Substitutions in a minibinder against FlhA

The binder covered an exposed β-strand edge on the flagellar biosynthesis protein FlhA from Gammaproteobacteria, along with the loop and short helix leading into that strand. No experiments stood behind the structures or binding outcomes described here; all were predictions.

Target sequence: MRVALGRAIVQQWFAGQETLNVMGLDAQLEQVLVQAMNGNGAMEPGLAETLMTQAQQALERHESSGEPPVLVVQHSLRAVLSRFLRRRLRHMSVLSQAEIPDDRTLRVTTVVGGR

Starting binder, 89 residues: DREKRRLVRVRATLTAQRPIDGRVIAFASFRYPDGVTEITKAPADVTLAAGGTRIVYLRHRPEDPDVRLIAVTAIEEDGTPIPARGRRV

Backbone model:
């Protein structure tokens, strides 16, 4: 079950920290991606390239601040984005908000597609 | 007593669009003036008919009291969105 894997990933990167500094998606970008999923799961080529570029840049910023390579997204996007982003960003962990243990707070310190 | 003075509570009202018998998760999103966002969640077990409502309380202890509630959302365990509205209480 993905919840058990989420706990293991959180333990690996954050141990018992109460607040988890993570990457998140820009809200407008997230909405566009959800709409693409409703169509048939295919991203337009321009959107796909923009997403990959923005994710790479965000990951570089996030890791340069000493934070682990963890992106948290809404449930419907987790599997697709994990598969897509692993094409170039193999070490990034993609979790859904539902997979985070209930006793943790997410702090979104880096935004893919924004600032 | 420091913990009590910093606690922010959110009253979220979830409205089922279809029958729900299972676990749901509510989320509250908070934003600081510098743009940083914090998200907290609260699970609940519910049994609701379509159109039924459920109140879920979320708790958050922000690092800085200068924080604004910007969104309340909710999902069923499979990720299906549940209409939700909320306010600080």
């Amino acid at each position: 079950m993905r919840v058990a894997l989420g706990r293991a990933i959180v333990q690996q990167w954050f141990a018992g920290q109460e607040t988890l500094n993570v990457m998140g998606l820009d809200a407008q970008l997230e909405q566009v991606l959800v709409q693409a999923m409703n169509g048939n799961g295919a991203m337009e080529p321009g959107l796909a390239e923009t997403l990959m570029t923005q994710a790479q840049q965000a990951l570089e910023r996030h890791e340069s601040s000493g934070e682990p390579p963890v992106l948290v997204v809404q449930h419907s996007l987790r599997a697709v984005l994990s598969r897509f982003l692993r094409r170039r960003l193999r070490h990034m962990s993609v979790l859904s908000q539902a997979e985070i243990p209930d006793d943790r707070t997410l702090r979104v310190t880096t935004v893919v597609g924004g600032r | 007593d420091r913990e009590k003075r910093r606690l922010v509570r959110v009253r979220a009202t979830l409205t089922a669009q279809r029958p729900i018998d299972g676990r749901v998760i509510a989320f509250a999103s908070f934003r600081y003036p510098d743009g940083v966002t914090e998200i907290t969640k609260a699970p609940a077990d519910v049994t609701l008919a379509a159109g039924g409502t459920r109140i879920v309380y979320l708790r958050h202890r922000p690092e800085d009291p200068d924080v604004r509630l910007i969104a309340v959302t909710a999902i069923e365990e499979d990720g299906t969105p549940i209409p939700a509205r909320g306010r600080r209480v």

The binder's third strand paired with the target's edge through backbone hydrogen bonds, from binder T37 to target V108 and from binder I39 to target L106. On the binder's second strand, R23 formed a salt bridge with target D102. Each mutant was made from the best binder so far, called the working design, and compared with it.

1. K41E. Binder K41, on the third strand, hydrogen-bonded to the backbone of target Q97, A98 and I100 and formed a salt bridge with target D102. In predicted binding, the working design had a large advantage over the mutant. No reliable bound arrangement emerged. Glutamate cannot donate hydrogen bonds to backbone carbonyls as lysine does, and it probably repelled D102 as well.

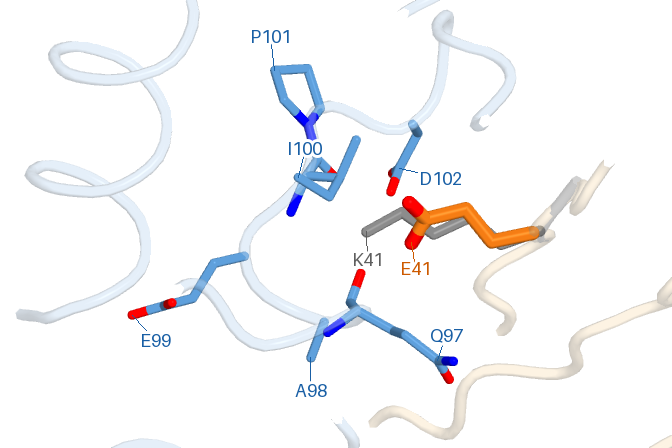
K41E laid onto the earlier design's pose, with the old side chain gray, the new one orange and target residues Q97 to D102 blue. The close-ups each come from a single predicted structure, whose polar contacts are dashed; the text counts only contacts that most of the models share.

2. G79N. Binder G79 sat in a loop, just grazing target H75. Bearing G79N, the binder was predicted to bind much less strongly. It could not be placed on the target with confidence. The loop may have needed glycine's small size or its unusual backbone freedom.

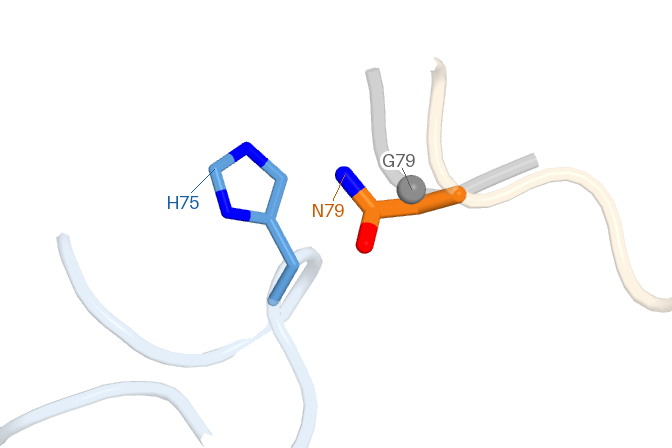
G79N beside target H75.

3. D78S. In the same loop, binder D78 hydrogen-bonded through its backbone to target H75. Against the working design, the mutant roughly tied on computed affinity and was not kept. Serine made the same bond, which likely explained the tie, since that contact did not use the side chain.

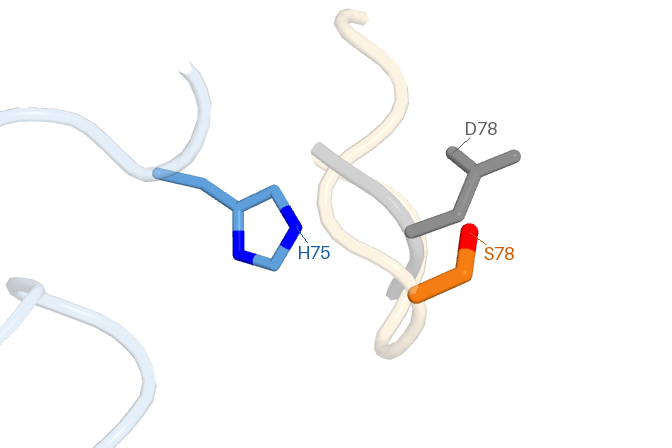
D78S with target H75.

4. I75K. Binder I75, on the fifth strand, made only marginal contact with target A98. Predicted affinity showed a steep decline from the working design. The complex was no longer confidently modelled. So slight a contact hardly explained the loss, though lysine may have disturbed the binder's own packing or brought charge into a sheltered spot.

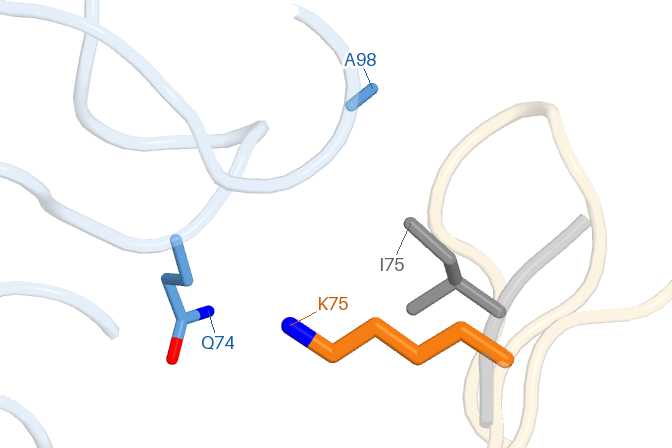
Binder substitution I75K near target Q74 and A98.

5. G79W. Tryptophan replaced the loop glycine that skimmed target H75. With G79W included, the binder was expected to underperform the working design by a wide margin. No dependable binding mode was found. Together with asparagine, this suggested a limit on space or loop geometry, whatever the side chain's polarity.

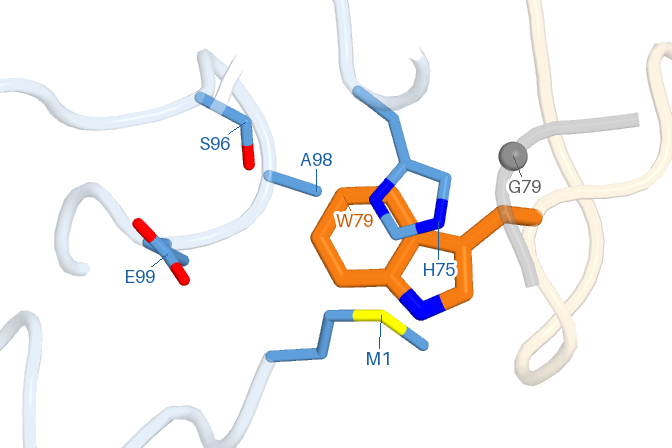
G79W among target M1, H75, S96, A98 and E99.

6. V36Y. Binder V36, on the pairing strand, rested against target R107. The binding prediction strongly favored the working design over V36Y. The mutant's position on the target was uncertain. Valine can sit against the hydrocarbon stretch of an arginine, and a large phenolic ring probably fitted that spot poorly.

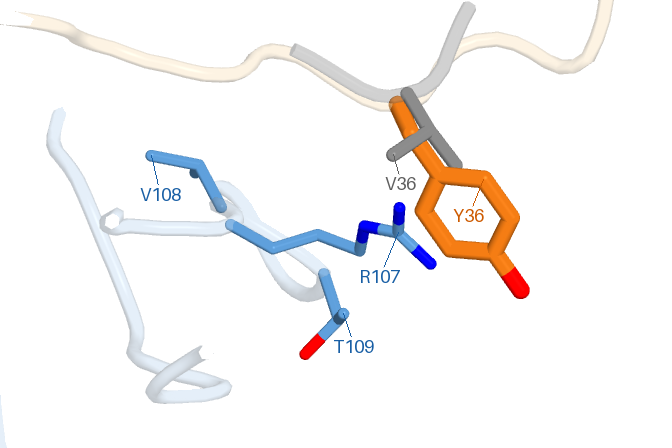
V36Y alongside target R107, V108 and T109.

7. I25L. Binder I25, on the second strand, lay against target A98. Carrying I25L, the binder was modelled to bind with about unchanged strength, so I25 stayed. Leucine still covered A98, while binder T37 and I39 gained packing with target V108 and L106, respectively. Either aliphatic side chain apparently suited the alanine's methyl group.

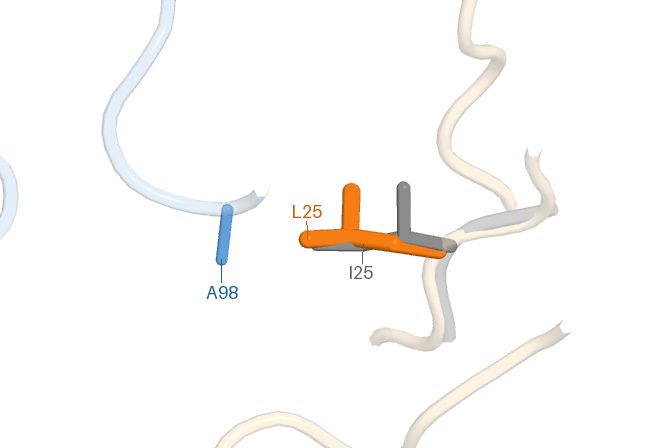
I25L next to target A98.

8. Y57E. Binder Y57, on the fourth strand, had no persistent contact with the target. Against the working design, the mutant won on predicted affinity, and Y57E was carried forward. Glutamate had no lasting target contact either, so the contacts did not explain the gain. An indirect effect through the binder's surface charge was possible.

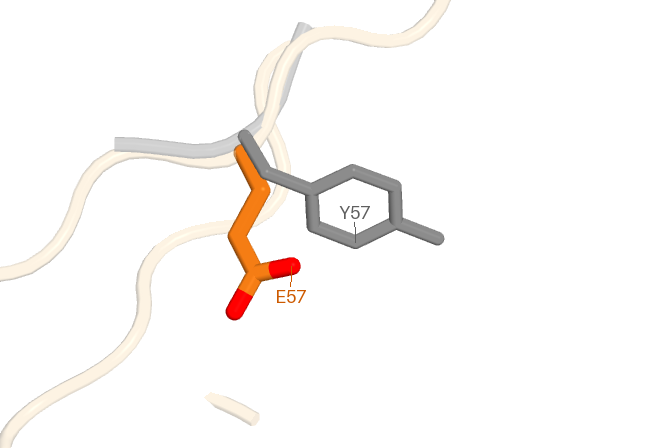
Y57E, with no target residue close enough to be drawn.

9. V36T. Threonine replaced the binder valine that leaned on target R107. Computed affinity fell far below that of the working design, which now contained Y57E. T36 only brushed target R107 and V108. Threonine has nearly valine's shape but swaps a methyl for a hydroxyl, so nonpolar character seemed to matter here in addition to size.

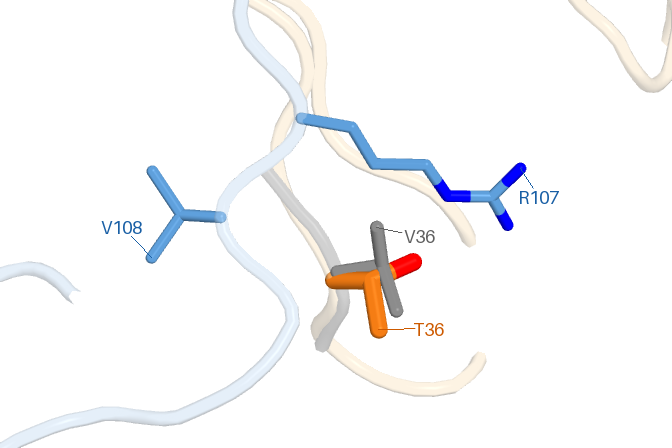
V36T near target R107 and V108.

10. V36Q. The same valine, packed against target R107, became glutamine. With V36Q present, the binder was predicted to trail the working design badly. No convincing complex resulted. A longer, flexible side chain ending in an amide was presumably a poor stand-in for a compact hydrophobic contact.

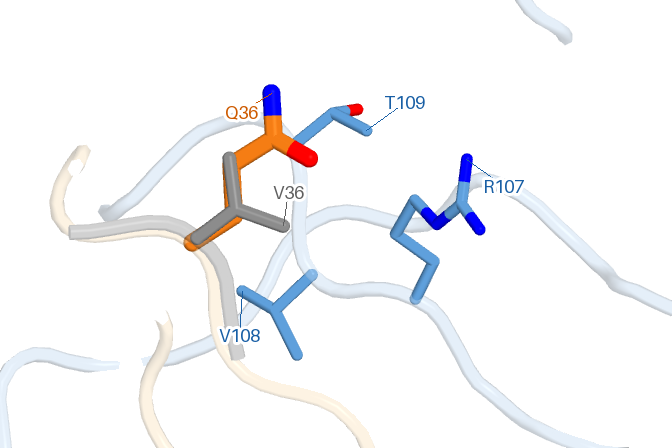
V36Q with target R107, V108 and T109.

11. H60Y. Binder H60, on the fourth strand, lightly touched target T105. In modelled binding, the advantage went to the working design. Tyrosine touched T105 just as lightly, leaving no change in contacts to account for the loss.

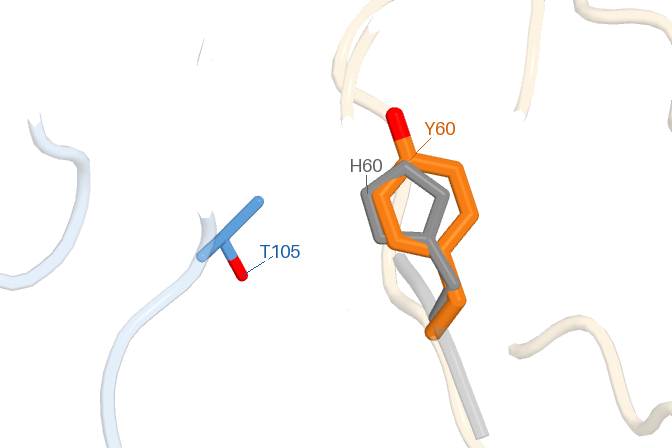
H60Y beside target T105.

12. H60S. Serine replaced the same histidine at the fringe of target T105. Bearing H60S, the binder was expected to bind far more weakly. It lacked a trustworthy docked position. Since tyrosine had cost less, a ring here may have supported the binder's structure near the pairing strand, with histidine fitting best.

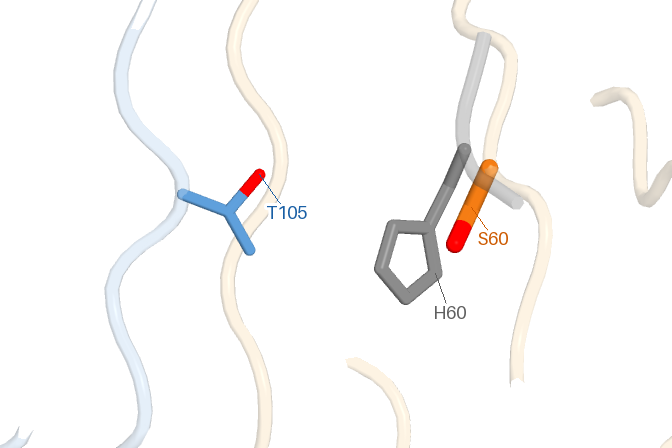
H60S near target T105.

13. F27P. Binder F27, on the second strand, packed against target Q97. The mutant came out about level with the working design on predicted affinity and was not adopted. Proline made no consistent target contact, and binder K41 lost its hydrogen bond to the target A98 backbone, while binder T40 gained one to target T105. These changes may have cancelled, or the ring may have contributed little. The tolerance was unusual, as proline tends to disrupt strands.

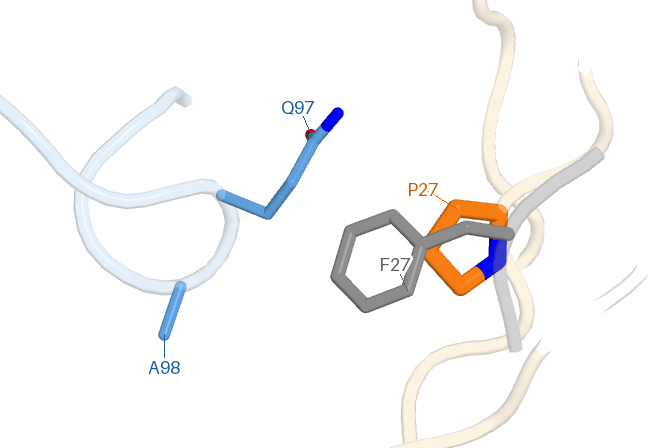
F27P with target Q97 and A98.

14. E38D. In the working design, binder E38 on the pairing strand lay against target T105 and R107 and formed a salt bridge with the latter. Predicted affinity showed a large improvement, and E38D joined Y57E in the working design. Aspartate kept these contacts, and binder E63, in a loop, gained its own salt bridge to R107. The shorter acid may have held the arginine where both carboxylates could reach it.

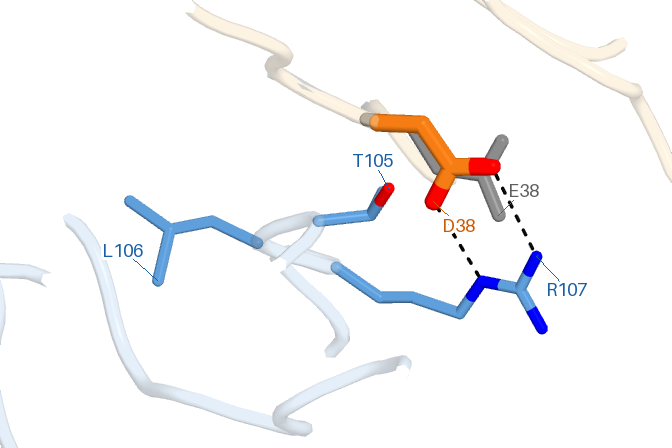
E38D alongside target T105, L106 and R107.

15. V36E. Glutamate replaced the binder valine lying against target R107. With V36E included, the binder was computed to fall far short of the working design. E36 made only glancing contact with target R107, V108 and T109, although binder I39 gained packing with target L106. The new acid formed no salt bridge with the nearby arginine, and the loss of nonpolar packing again seemed the likely cause.

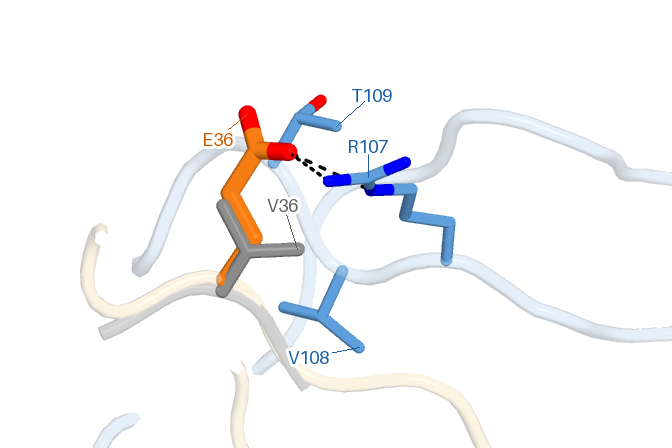
V36E near target R107, V108 and T109.

16. G79R. Arginine replaced the loop glycine that scarcely reached target H75. On predicted binding, the working design held the advantage. R79 hydrogen-bonded to H75 through its backbone. That bond may have softened the penalty seen with asparagine and tryptophan, without making up for the loss of glycine.

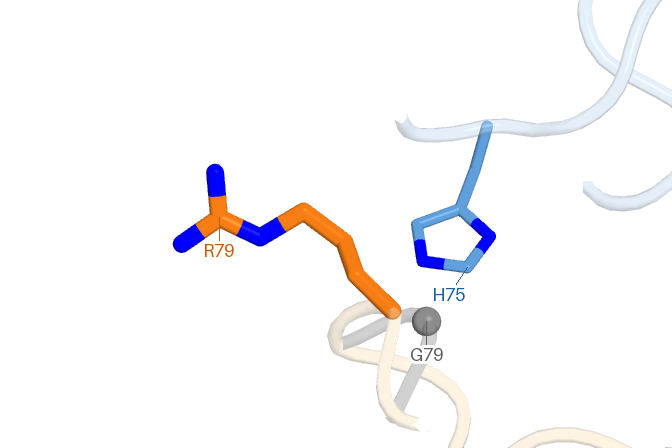
G79R next to target H75.

17. T40V. Binder T40, on the pairing strand, sat against target T105. Bearing T40V, the binder was predicted to bind more strongly, and the substitution was kept. Valine retained the T105 contact, and elsewhere binder R2 gained a salt bridge with target E18. Valine favors strands and may have offered a better surface for the methyl group of T105; how it brought about the new salt bridge was unclear.

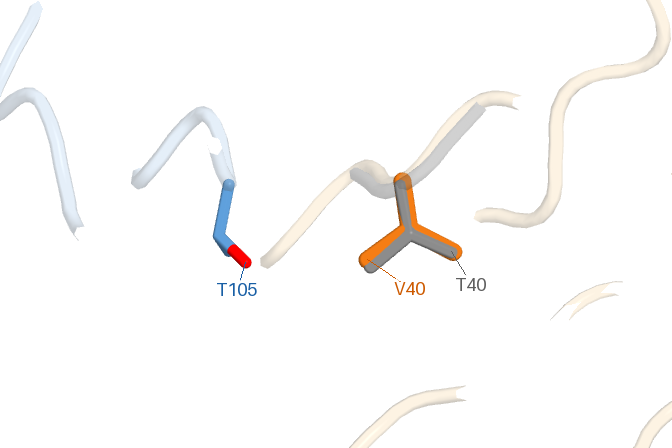
T40V beside target T105.

18. F27Y. This substitution added a hydroxyl to the binder ring resting on target Q97. Against the working design, the mutant lost on predicted affinity. Tyrosine kept the Q97 contact and added a hydrogen bond to the target A98 backbone, so the contacts alone did not explain the decline. The hydroxyl may have been costly to remove from water, or may have crowded binder K41 at the same backbone.

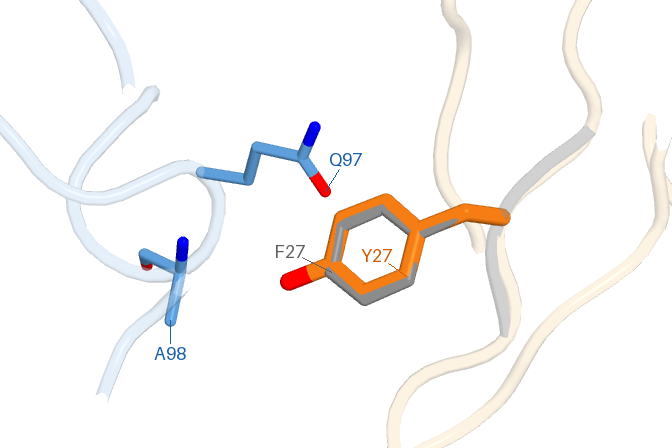
F27Y with target Q97 and A98.

The best design overall was E38D/T40V/Y57E. It was predicted to bind far better than the starting binder, and its interface was modelled with confidence.

Final binder sequence: DREKRRLVRVRATLTAQRPIDGRVIAFASFRYPDGVTDIVKAPADVTLAAGGTRIVELRHRPEDPDVRLIAVTAIEEDGTPIPARGRRV

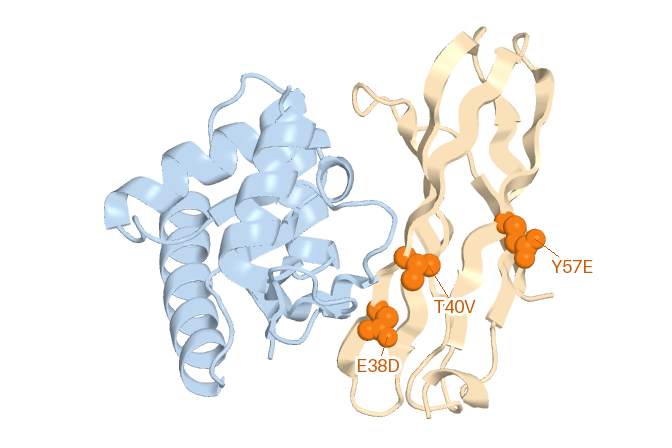
The whole final complex, with the target pale blue, the binder pale orange and the E38D/T40V/Y57E side chains as orange spheres.

The predictions favored a binder strand paired with target L106 and V108 through the backbone of binder I39 and T37. Along that binder strand, they preferred compact, nonpolar valines at 36 and 40, against target R107 and T105 respectively, and a short acid at 38, which shared R107 with binder E63. They also favored lysine at 41, bonded to the backbone of target Q97, A98 and I100 and, like binder R23, paired with target D102. Around this core, the binder did best with isoleucine or leucine at 25, glutamate at 57, histidine at 60, isoleucine at 75 and glycine at 79, while position 78 accepted aspartate or serine.

In the binder, the predictions disfavored charge reversal at 41, polar or bulky side chains at 36, lysine at 75, tyrosine at 27, and every replacement tried for H60 or G79, even one that gained a hydrogen bond to the target.